# Shaping a minibinder against a DUF1801 protein

The starting design is a 70-residue helical minibinder that lays its first and third helices across the strands and adjoining loops of a DUF1801 domain-containing protein from Stenotrophomonas. All structures and binding effects described here are computed, and none has been measured.

Target sequence: MTAPVDFTAKCFGANLRLTRDSDSSWRISLYTFVGKNKTLRNIAFACTHPGKVPRVVPPDADADTPAALWLGSAAFDLPDTLAPKIQAFLAEHAKGGAA

Starting binder sequence: SMMEMARIMLQIVLDFFKSGGKEMSADEVYELWLSKLREARSHFSDAEYAELEAMADYIRKVLKEFEAEQ

Co-folded model of the target and the binder:
Amino acid sequence: MTAPVDFTAKCFGANLRLTRDSDSSWRISLYTFVGKNKTLRNIAFACTHPGKVPRVVPPDADADTPAALWLGSAAFDLPDTLAPKIQAFLAEHAKGGAA
Amino acid sequence: SMMEMARIMLQIVLDFFKSGGKEMSADEVYELWLSKLREARSHFSDAEYAELEAMADYIRKVLKEFEAEQ
Repeated sequence: MTAPVDFTAKCFGANLRLTRDSDSSWRISLYTFVGKNKTLRNIAFACTHPGKVPRVVPPDADADTPAALWLGSAAFDLPDTLAPKIQAFLAEHAKGGAA
Repeated sequence: SMMEMARIMLQIVLDFFKSGGKEMSADEVYELWLSKLREARSHFSDAEYAELEAMADYIRKVLKEFEAEQ
């Protein structure tokens, strides 16, 4: 049994979760809390292709581009302050998608 | 494919939150999603298409609740 691989943080106005979906793929999801009871609502999710690891692209002030998270065929802007946290998490837990 | 639609949905929802709902409303998220879904209609069975429409309704409701609390 392997320990869960799970990262959560605020992302713009929602909450981002990055976790292992299976042995070889990653899931990114967005969720928020709504209503008086602060009920957790999962809004959307996407996964990497098998064998692929999400990649953080750092911000580039010269090109005026924000940090981003790549999930293979799509990239999503990240807050600049969140990007290094995700990068550190992936460095710790996603070493080339090794088994 | 369902995976490609999931990525499109995630992009749209991230864009909504990136502006804090200032540049895209919950209703606009709904319409944009349905527009993308209609473009891809031929790729889905009737059952799959109905599920994707239900997701649009769900997301609209969640985002409207979020907007009401802001």

On helix 1, binder residues L10, V13, L14 and F17 cover a nonpolar surface that includes target L30, I43 and F76. Polar contacts flank this row: binder R7 hydrogen-bonds to target H49, S73 and the C47 backbone, while binder K18 forms a salt bridge with target D77. Helix 3 runs past target I43, R41 and V34.

Every mutation is in the binder. Each design is made from, and compared with, the best design so far, called the parent.

## 1. R7L/I59L

With R7L/I59L, the modelled interaction is about unchanged. Leucine 7 cannot make arginine's hydrogen bonds and leans on target L71 instead, while leucine 59 only grazes target I43, against which isoleucine packs. The arginine's bonds may be worth less than they appear, or the new nonpolar contact may compensate. The parent stays.

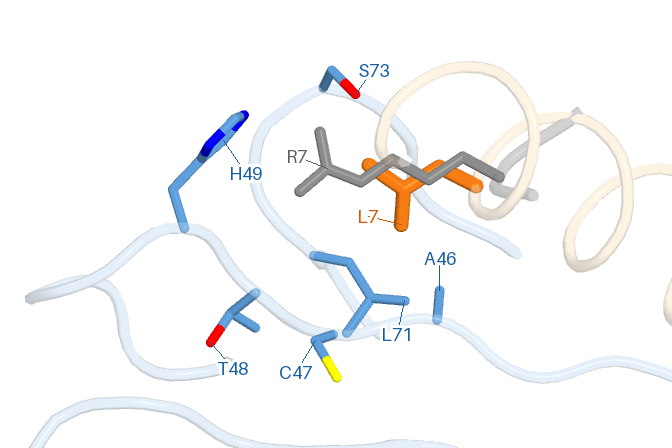
R7L near target C47, H49, L71 and S73, with the old side chain in gray, the new one in orange and target residues in blue. Each close-up shows one of several predicted models, with close polar atoms joined by dashes; only those that persist from model to model count as bonds in the text.

## 2. R7K/K18R

R7K/K18R leaves the predicted interaction much as it was. Lysine 7 hydrogen-bonds to target S73 and the L71 backbone and touches target A74. Arginine 18 preserves both the packing against target F12 and the salt bridge to target D77, suggesting that either positive residue can serve there. Neither mutation is kept.

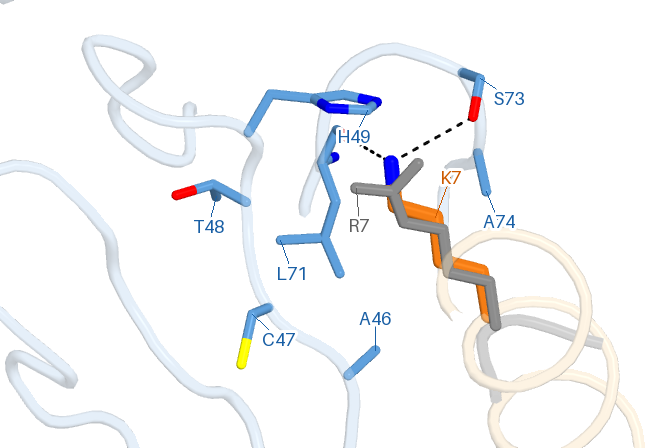
R7K beside target H49, L71, S73 and A74.

## 3. R7T/F66T

The modelled interaction holds roughly steady with R7T/F66T. Threonine 7 trades arginine's hydrogen bonds for contact with target A74, and position 66 only skims target T32 and V34 before and after. A long, charged side chain at position 7 seems dispensable. The starting design remains the parent.

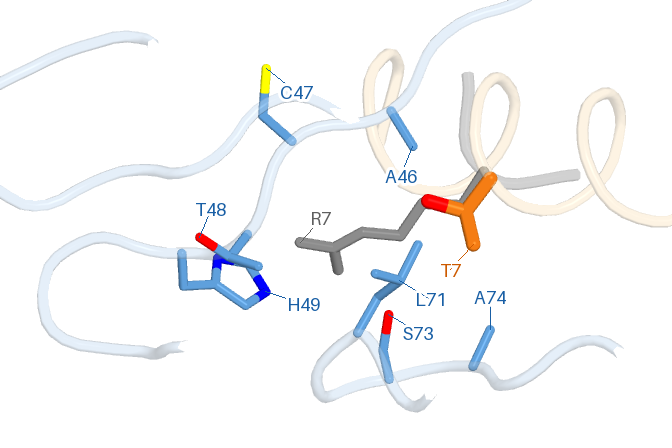
R7T with target C47, H49, S73 and A74.

## 4. M3Q/E65F

M3Q/E65F weakens the modelled interaction. In the parent, methionine 3 brushes target H49 and glutamate 65 rests on target V34. The variant cannot be placed reliably on the target, so its contacts cannot show which mutation is responsible. Both are dropped.

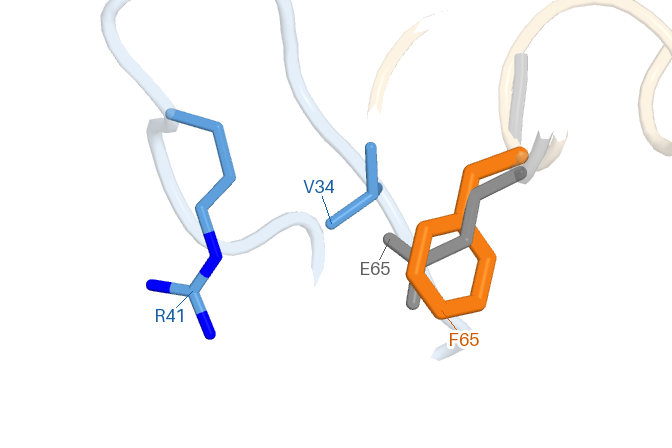
E65F with target V34 and R41.

## 5. E4K/A6L

E4K/A6L makes no clear difference to the predicted interaction. Leucine 6 packs against target F45, which alanine hardly reaches, while lysine 4 loses glutamate's marginal contact with target S73. The added packing may be worth little, or the charge reversal may offset it. The parent is retained.

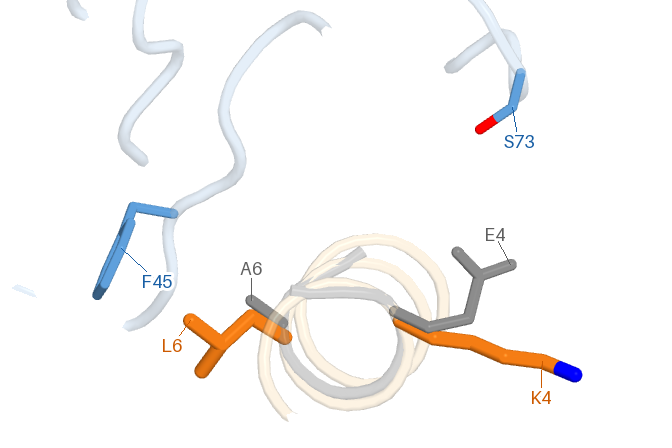
A6L and E4K near target F45 and S73.

## 6. I59L/V62L

The modelled interaction gets weaker with I59L/V62L. The parent sets isoleucine 59 against target I43 and valine 62 against target R41, but the variant has no dependable bound arrangement. Because I59L is tolerated in design 1, suspicion falls on the longer side chain at position 62, or on the combination. Neither is carried forward.

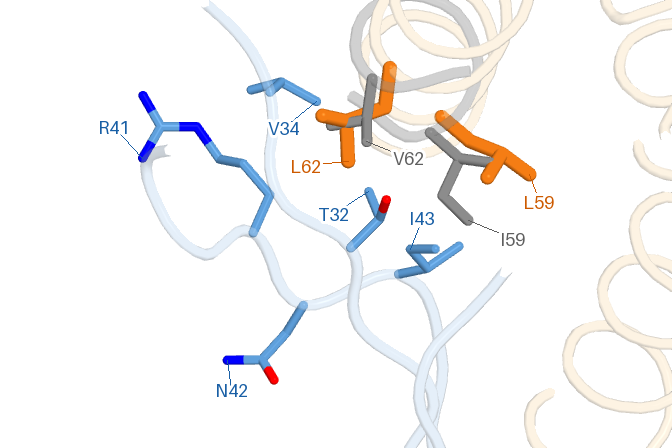
V62L and I59L with target V34, R41 and I43.

## 7. R7A/L10I

R7A/L10I makes the modelled interaction far stronger. Alanine 7 gives up arginine's hydrogen bonds and sits against target A74. Isoleucine 10 keeps leucine's contacts with target L30 and F76 but touches target F45 in place of A44. Elsewhere, binder M3 reaches target L71, and binder Q11 gains hydrogen bonds to the side chain and backbone of target D77.

A small residue one turn from a reshaped hydrophobic one may let helix 1 settle more snugly, although their contributions cannot be separated. This design becomes the parent.

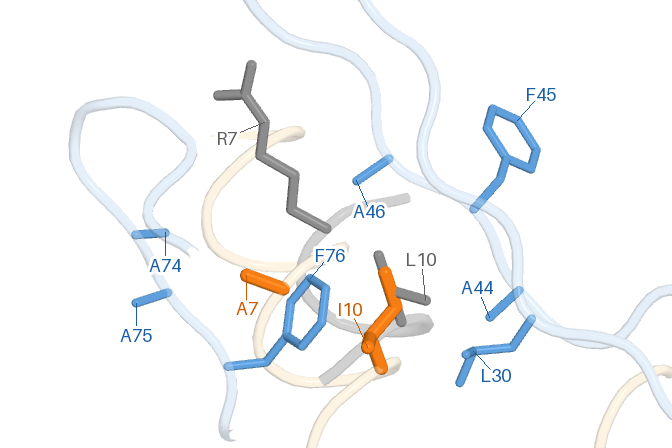
L10I and R7A against target L30, F45, A74 and F76.

## 8. M55Q/E69D

With M55Q/E69D, the predicted interaction gets stronger. The shorter aspartate 69 retains glutamate's contact with target V34 and its hydrogen bond to the target G35 backbone. Neither methionine nor glutamine at position 55 touches the target consistently in this comparison, so the contacts do not explain the gain. Both mutations are kept.

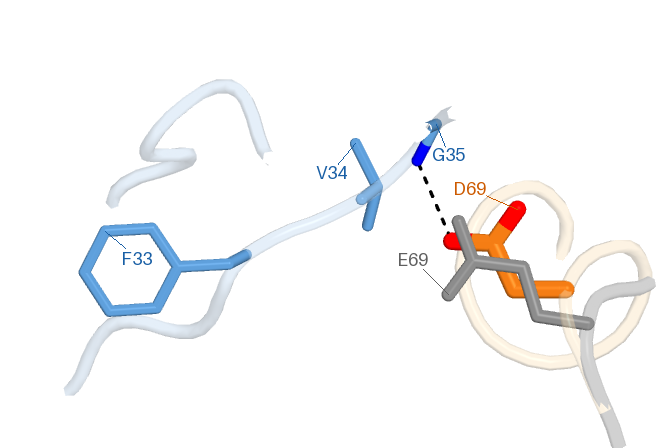
E69D beside target F33, V34 and G35.

## 9. A6Q/Y58N

A6Q/Y58N strengthens the modelled interaction. Glutamine 6 keeps alanine's contact with target A46, adds packing against target F45 and hydrogen-bonds to the target C47 backbone. Asparagine 58 bonds to the backbone of target I43 as well as that of target N42, tyrosine's partner. Binder M3, E4 and A7 also gain contacts.

Side-chain amides can both donate and accept hydrogen bonds, which plausibly suits the exposed backbone of these strands. The pair joins the parent.

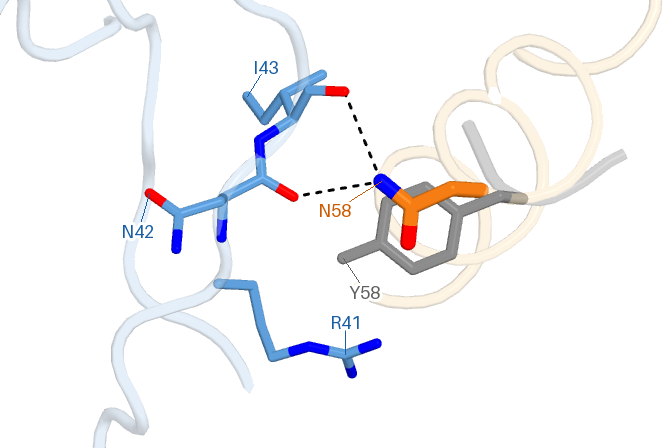
Y58N alongside target R41, N42 and I43.

## 10. F17W/V62I

F17W/V62I gives a weaker predicted interaction. Locally, both larger residues add contacts: tryptophan 17 reaches target F12 and hydrogen-bonds to the target G13 backbone, and isoleucine 62 reaches target I43. However, binder N58 loses its bonds to the target backbone, and binder L63 leaves target I43. The extra bulk may push helix 3 out of position, costing more than it adds. The parent stays.

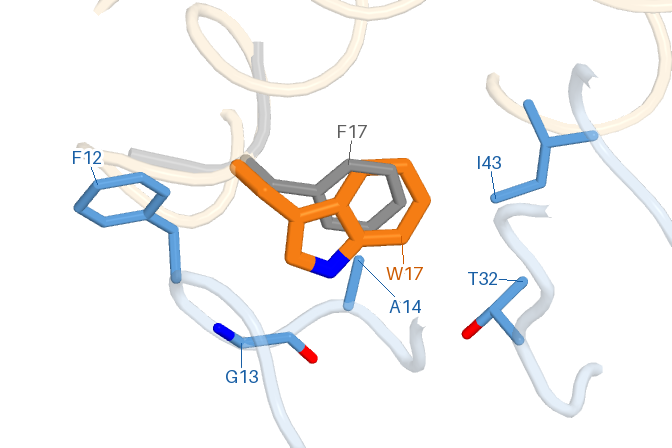
F17W among target F12, G13, A14, T32 and I43.

## 11. M9Y/F17W

The modelled interaction becomes far weaker with M9Y/F17W. Tyrosine 9 touches target A44 as methionine does, and tryptophan again bonds to the target G13 backbone. Once more, target I43 loses its hydrogen bond with binder N58 and its packing with binder L63. The repeated pattern implicates tryptophan, though it is never tested alone, and tyrosine may deepen the loss. Both are discarded.

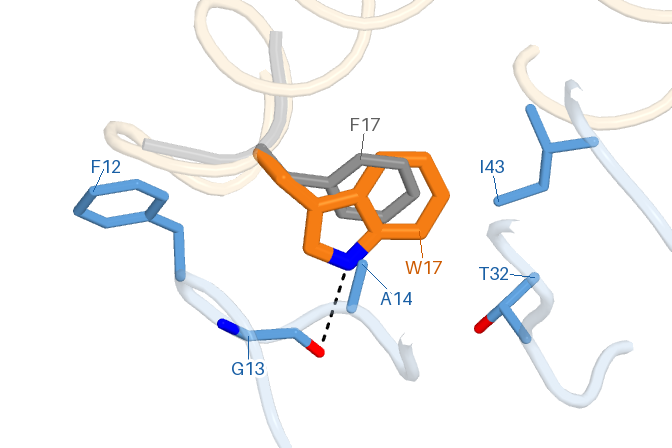
F17W with target G13, A14, T32 and I43.

## 12. E65L/F66W

E65L/F66W yields a stronger modelled interaction. Leucine 65 stays on target V34 while giving up glutamate's salt bridge to target R41, and tryptophan 66 lies against target T32, which phenylalanine only brushes. Better nonpolar coverage here may outweigh the loss of that bridge and of a contact between binder I10 and target I28. Both mutations are carried forward.

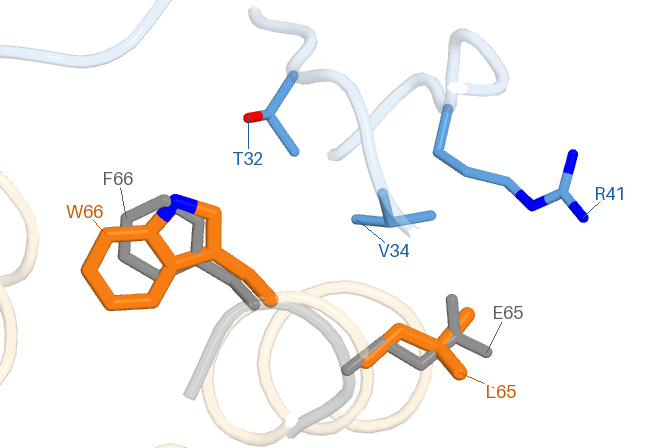
E65L and F66W near target T32, V34 and R41.

## 13. M3E/Q55E

With M3E/Q55E, the predicted interaction weakens. Methionine 3 nestles against target T48, H49 and L71, whereas glutamate offers only a hydrogen bond to that histidine. Glutamine 55, which by now rests on target F45, largely loses that contact as glutamate. Binder E4 also loses its bonds to target S73, and binder Q6 its packing against target F45. Charged groups are costly to remove from water and probably suit these packing sites poorly. The parent is retained.

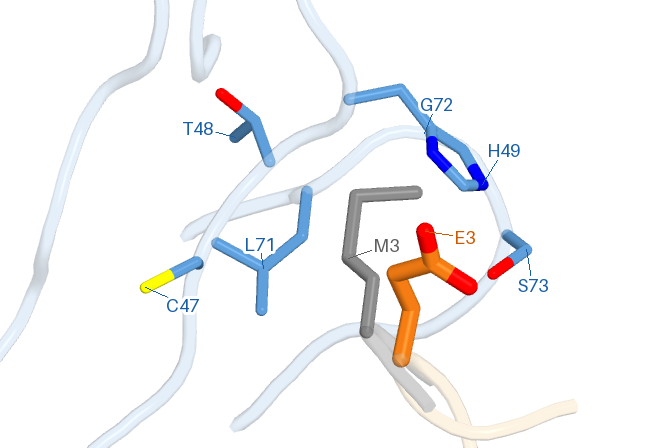
M3E near target T48, H49 and L71.

## 14. M3V/I59F

M3V/I59F leaves the modelled interaction about level with the parent's. Valine 3 holds target H49 and L71 but not T48, and phenylalanine 59 holds target I43 but not A44. Binder E4 and I10 also shed some contact. Set beside design 13, this suggests that nonpolar character matters more than exact shape at position 3. Neither mutation is adopted.

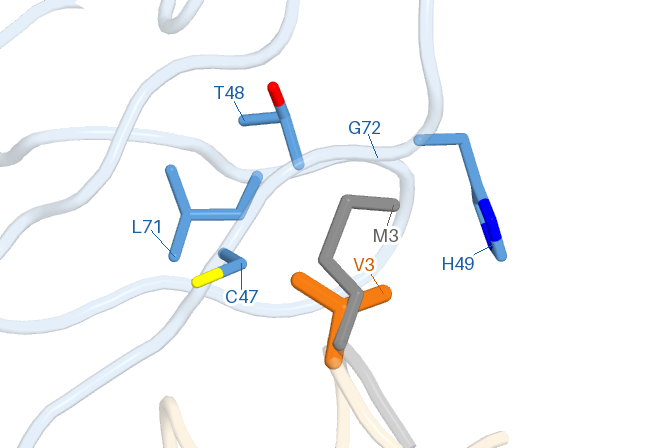
M3V beside target T48, H49 and L71.

## 15. I10K/F17Q

The predicted interaction is far weaker with I10K/F17Q. In the parent, isoleucine 10 lies among target L30, F45, A46 and F76, and phenylalanine 17 covers target G13, A14 and I43. No reliable placement emerges for the variant. Putting a charge and a polar amide into the hydrophobic row probably undermines the centre of the interface. Both are rejected.

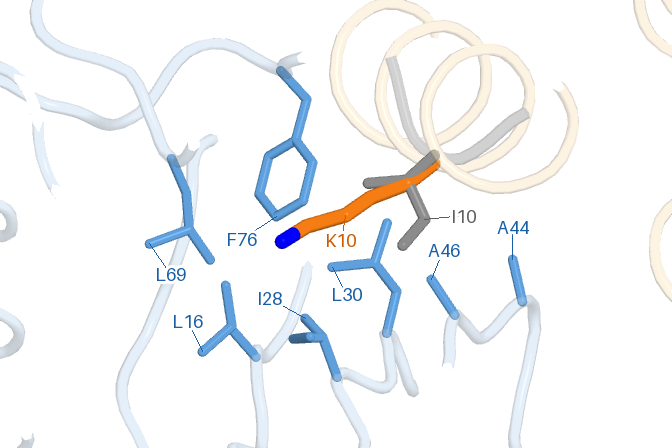
I10K, with the variant laid onto the parent's pose, among target I28, L30, A46 and F76.

## 16. E4N/W33S

E4N/W33S makes the modelled interaction stronger. Asparagine 4 keeps a hydrogen bond to the side chain of target S73 and contact with target A74, but lacks glutamate's backbone bond. Position 33, on helix 2, has no persistent target contact in either form, and binder M9 slips off target A44. These contacts leave the improvement unexplained. The design becomes the parent.

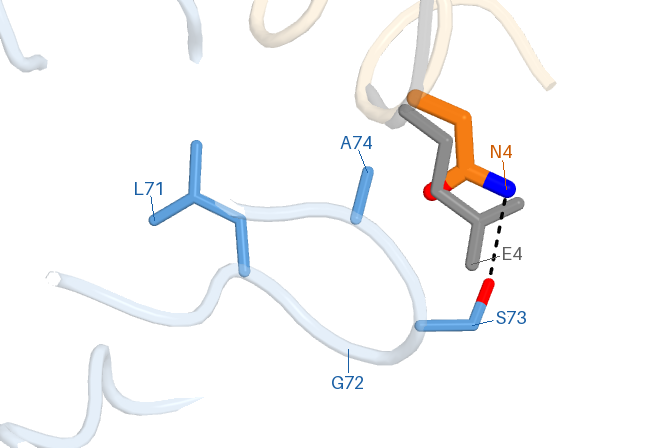
E4N next to target S73 and A74.

## 17. L14M/I59M

L14M/I59M results in a weaker predicted interaction. The neighbours are unchanged: target C11, F12, L30 and F76 for position 14, and target I43 and A44 for position 59. Contacts alone therefore give no reason, although flexible methionines may cost more to hold still than the branched residues they replace. The parent stays.

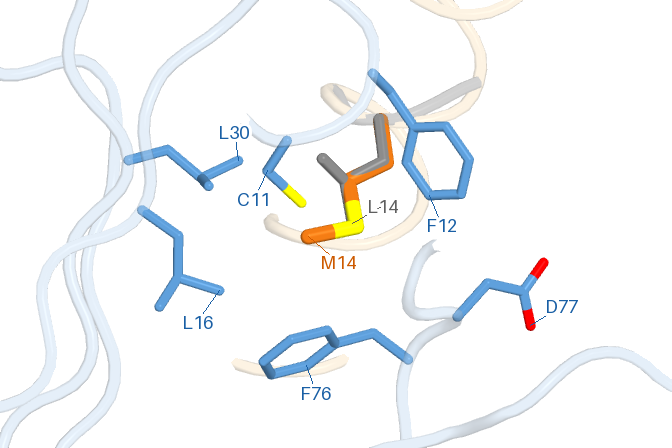
L14M among target C11, F12, L30 and F76.

## 18. Q11N/D69T

The modelled interaction weakens with Q11N/D69T. Asparagine 11 still touches target F76 but loses glutamine's hydrogen bonds to target D77, plausibly because it is one carbon shorter. Threonine 69 keeps the bond to the target G35 backbone but leaves target V34, and binder A7 parts from target A74. Binder D15 no longer lies near the like charge of target D77, yet any relief appears insufficient. Neither mutation is kept.

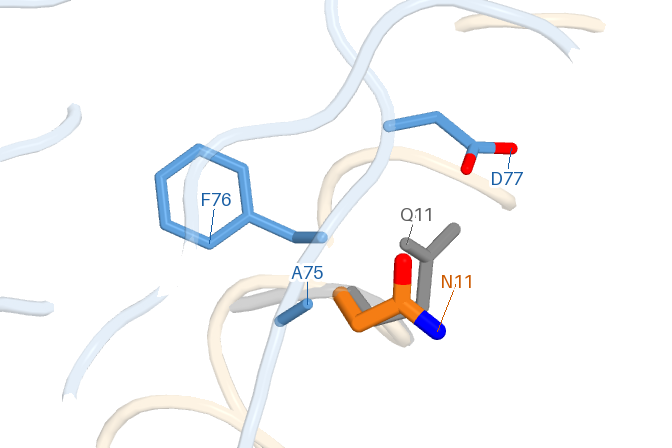
Q11N beside target A75, F76 and D77.

## What the target wants from a binder

Design 16 is the best overall, with a predicted interaction far stronger than that of the start. It carries E4N/A6Q/R7A/L10I/W33S/M55Q/Y58N/E65L/F66W/E69D.

Final binder sequence: SMMNMQAIMIQIVLDFFKSGGKEMSADEVYELSLSKLREARSHFSDAEYAELEAQADNIRKVLKLWEADQ

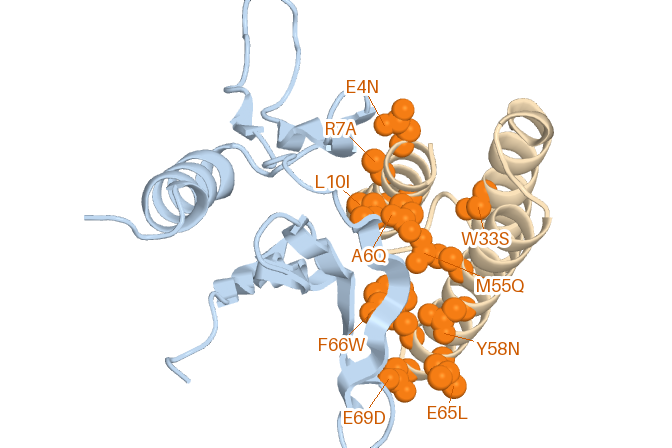
The whole final complex, with the target in pale blue, the binder in pale orange and side chains that differ from the start as orange spheres.

On helix 1, the predictions favor a hydrophobic row of binder I10, V13, L14 and F17 over target L30, I43 and F76, extended by a small alanine at position 7 and a nonpolar residue at position 3. On helix 3, they favor branched I59 and V62 around target I43, with binder L65 and W66 covering target V34 and T32.

Around this core, they favor polar side chains of suitable reach. Binder Q6, Q55 and N58 bond to the backbone of the target strand running from N42 to C47. Binder Q11 and a positive residue at position 18 engage target D77, while binder N4 and D69 bond to target S73 and G35, respectively.

The predictions disfavor charged or polar residues in the hydrophobic row, glutamates at positions 3 and 55, methionines at 14 and 59, extra bulk at 17 and 62, and a shorter amide at 11. Because the mutations come in pairs, each single-position preference is an inference. A new local contact is best judged by what happens to the rest of the modelled interface.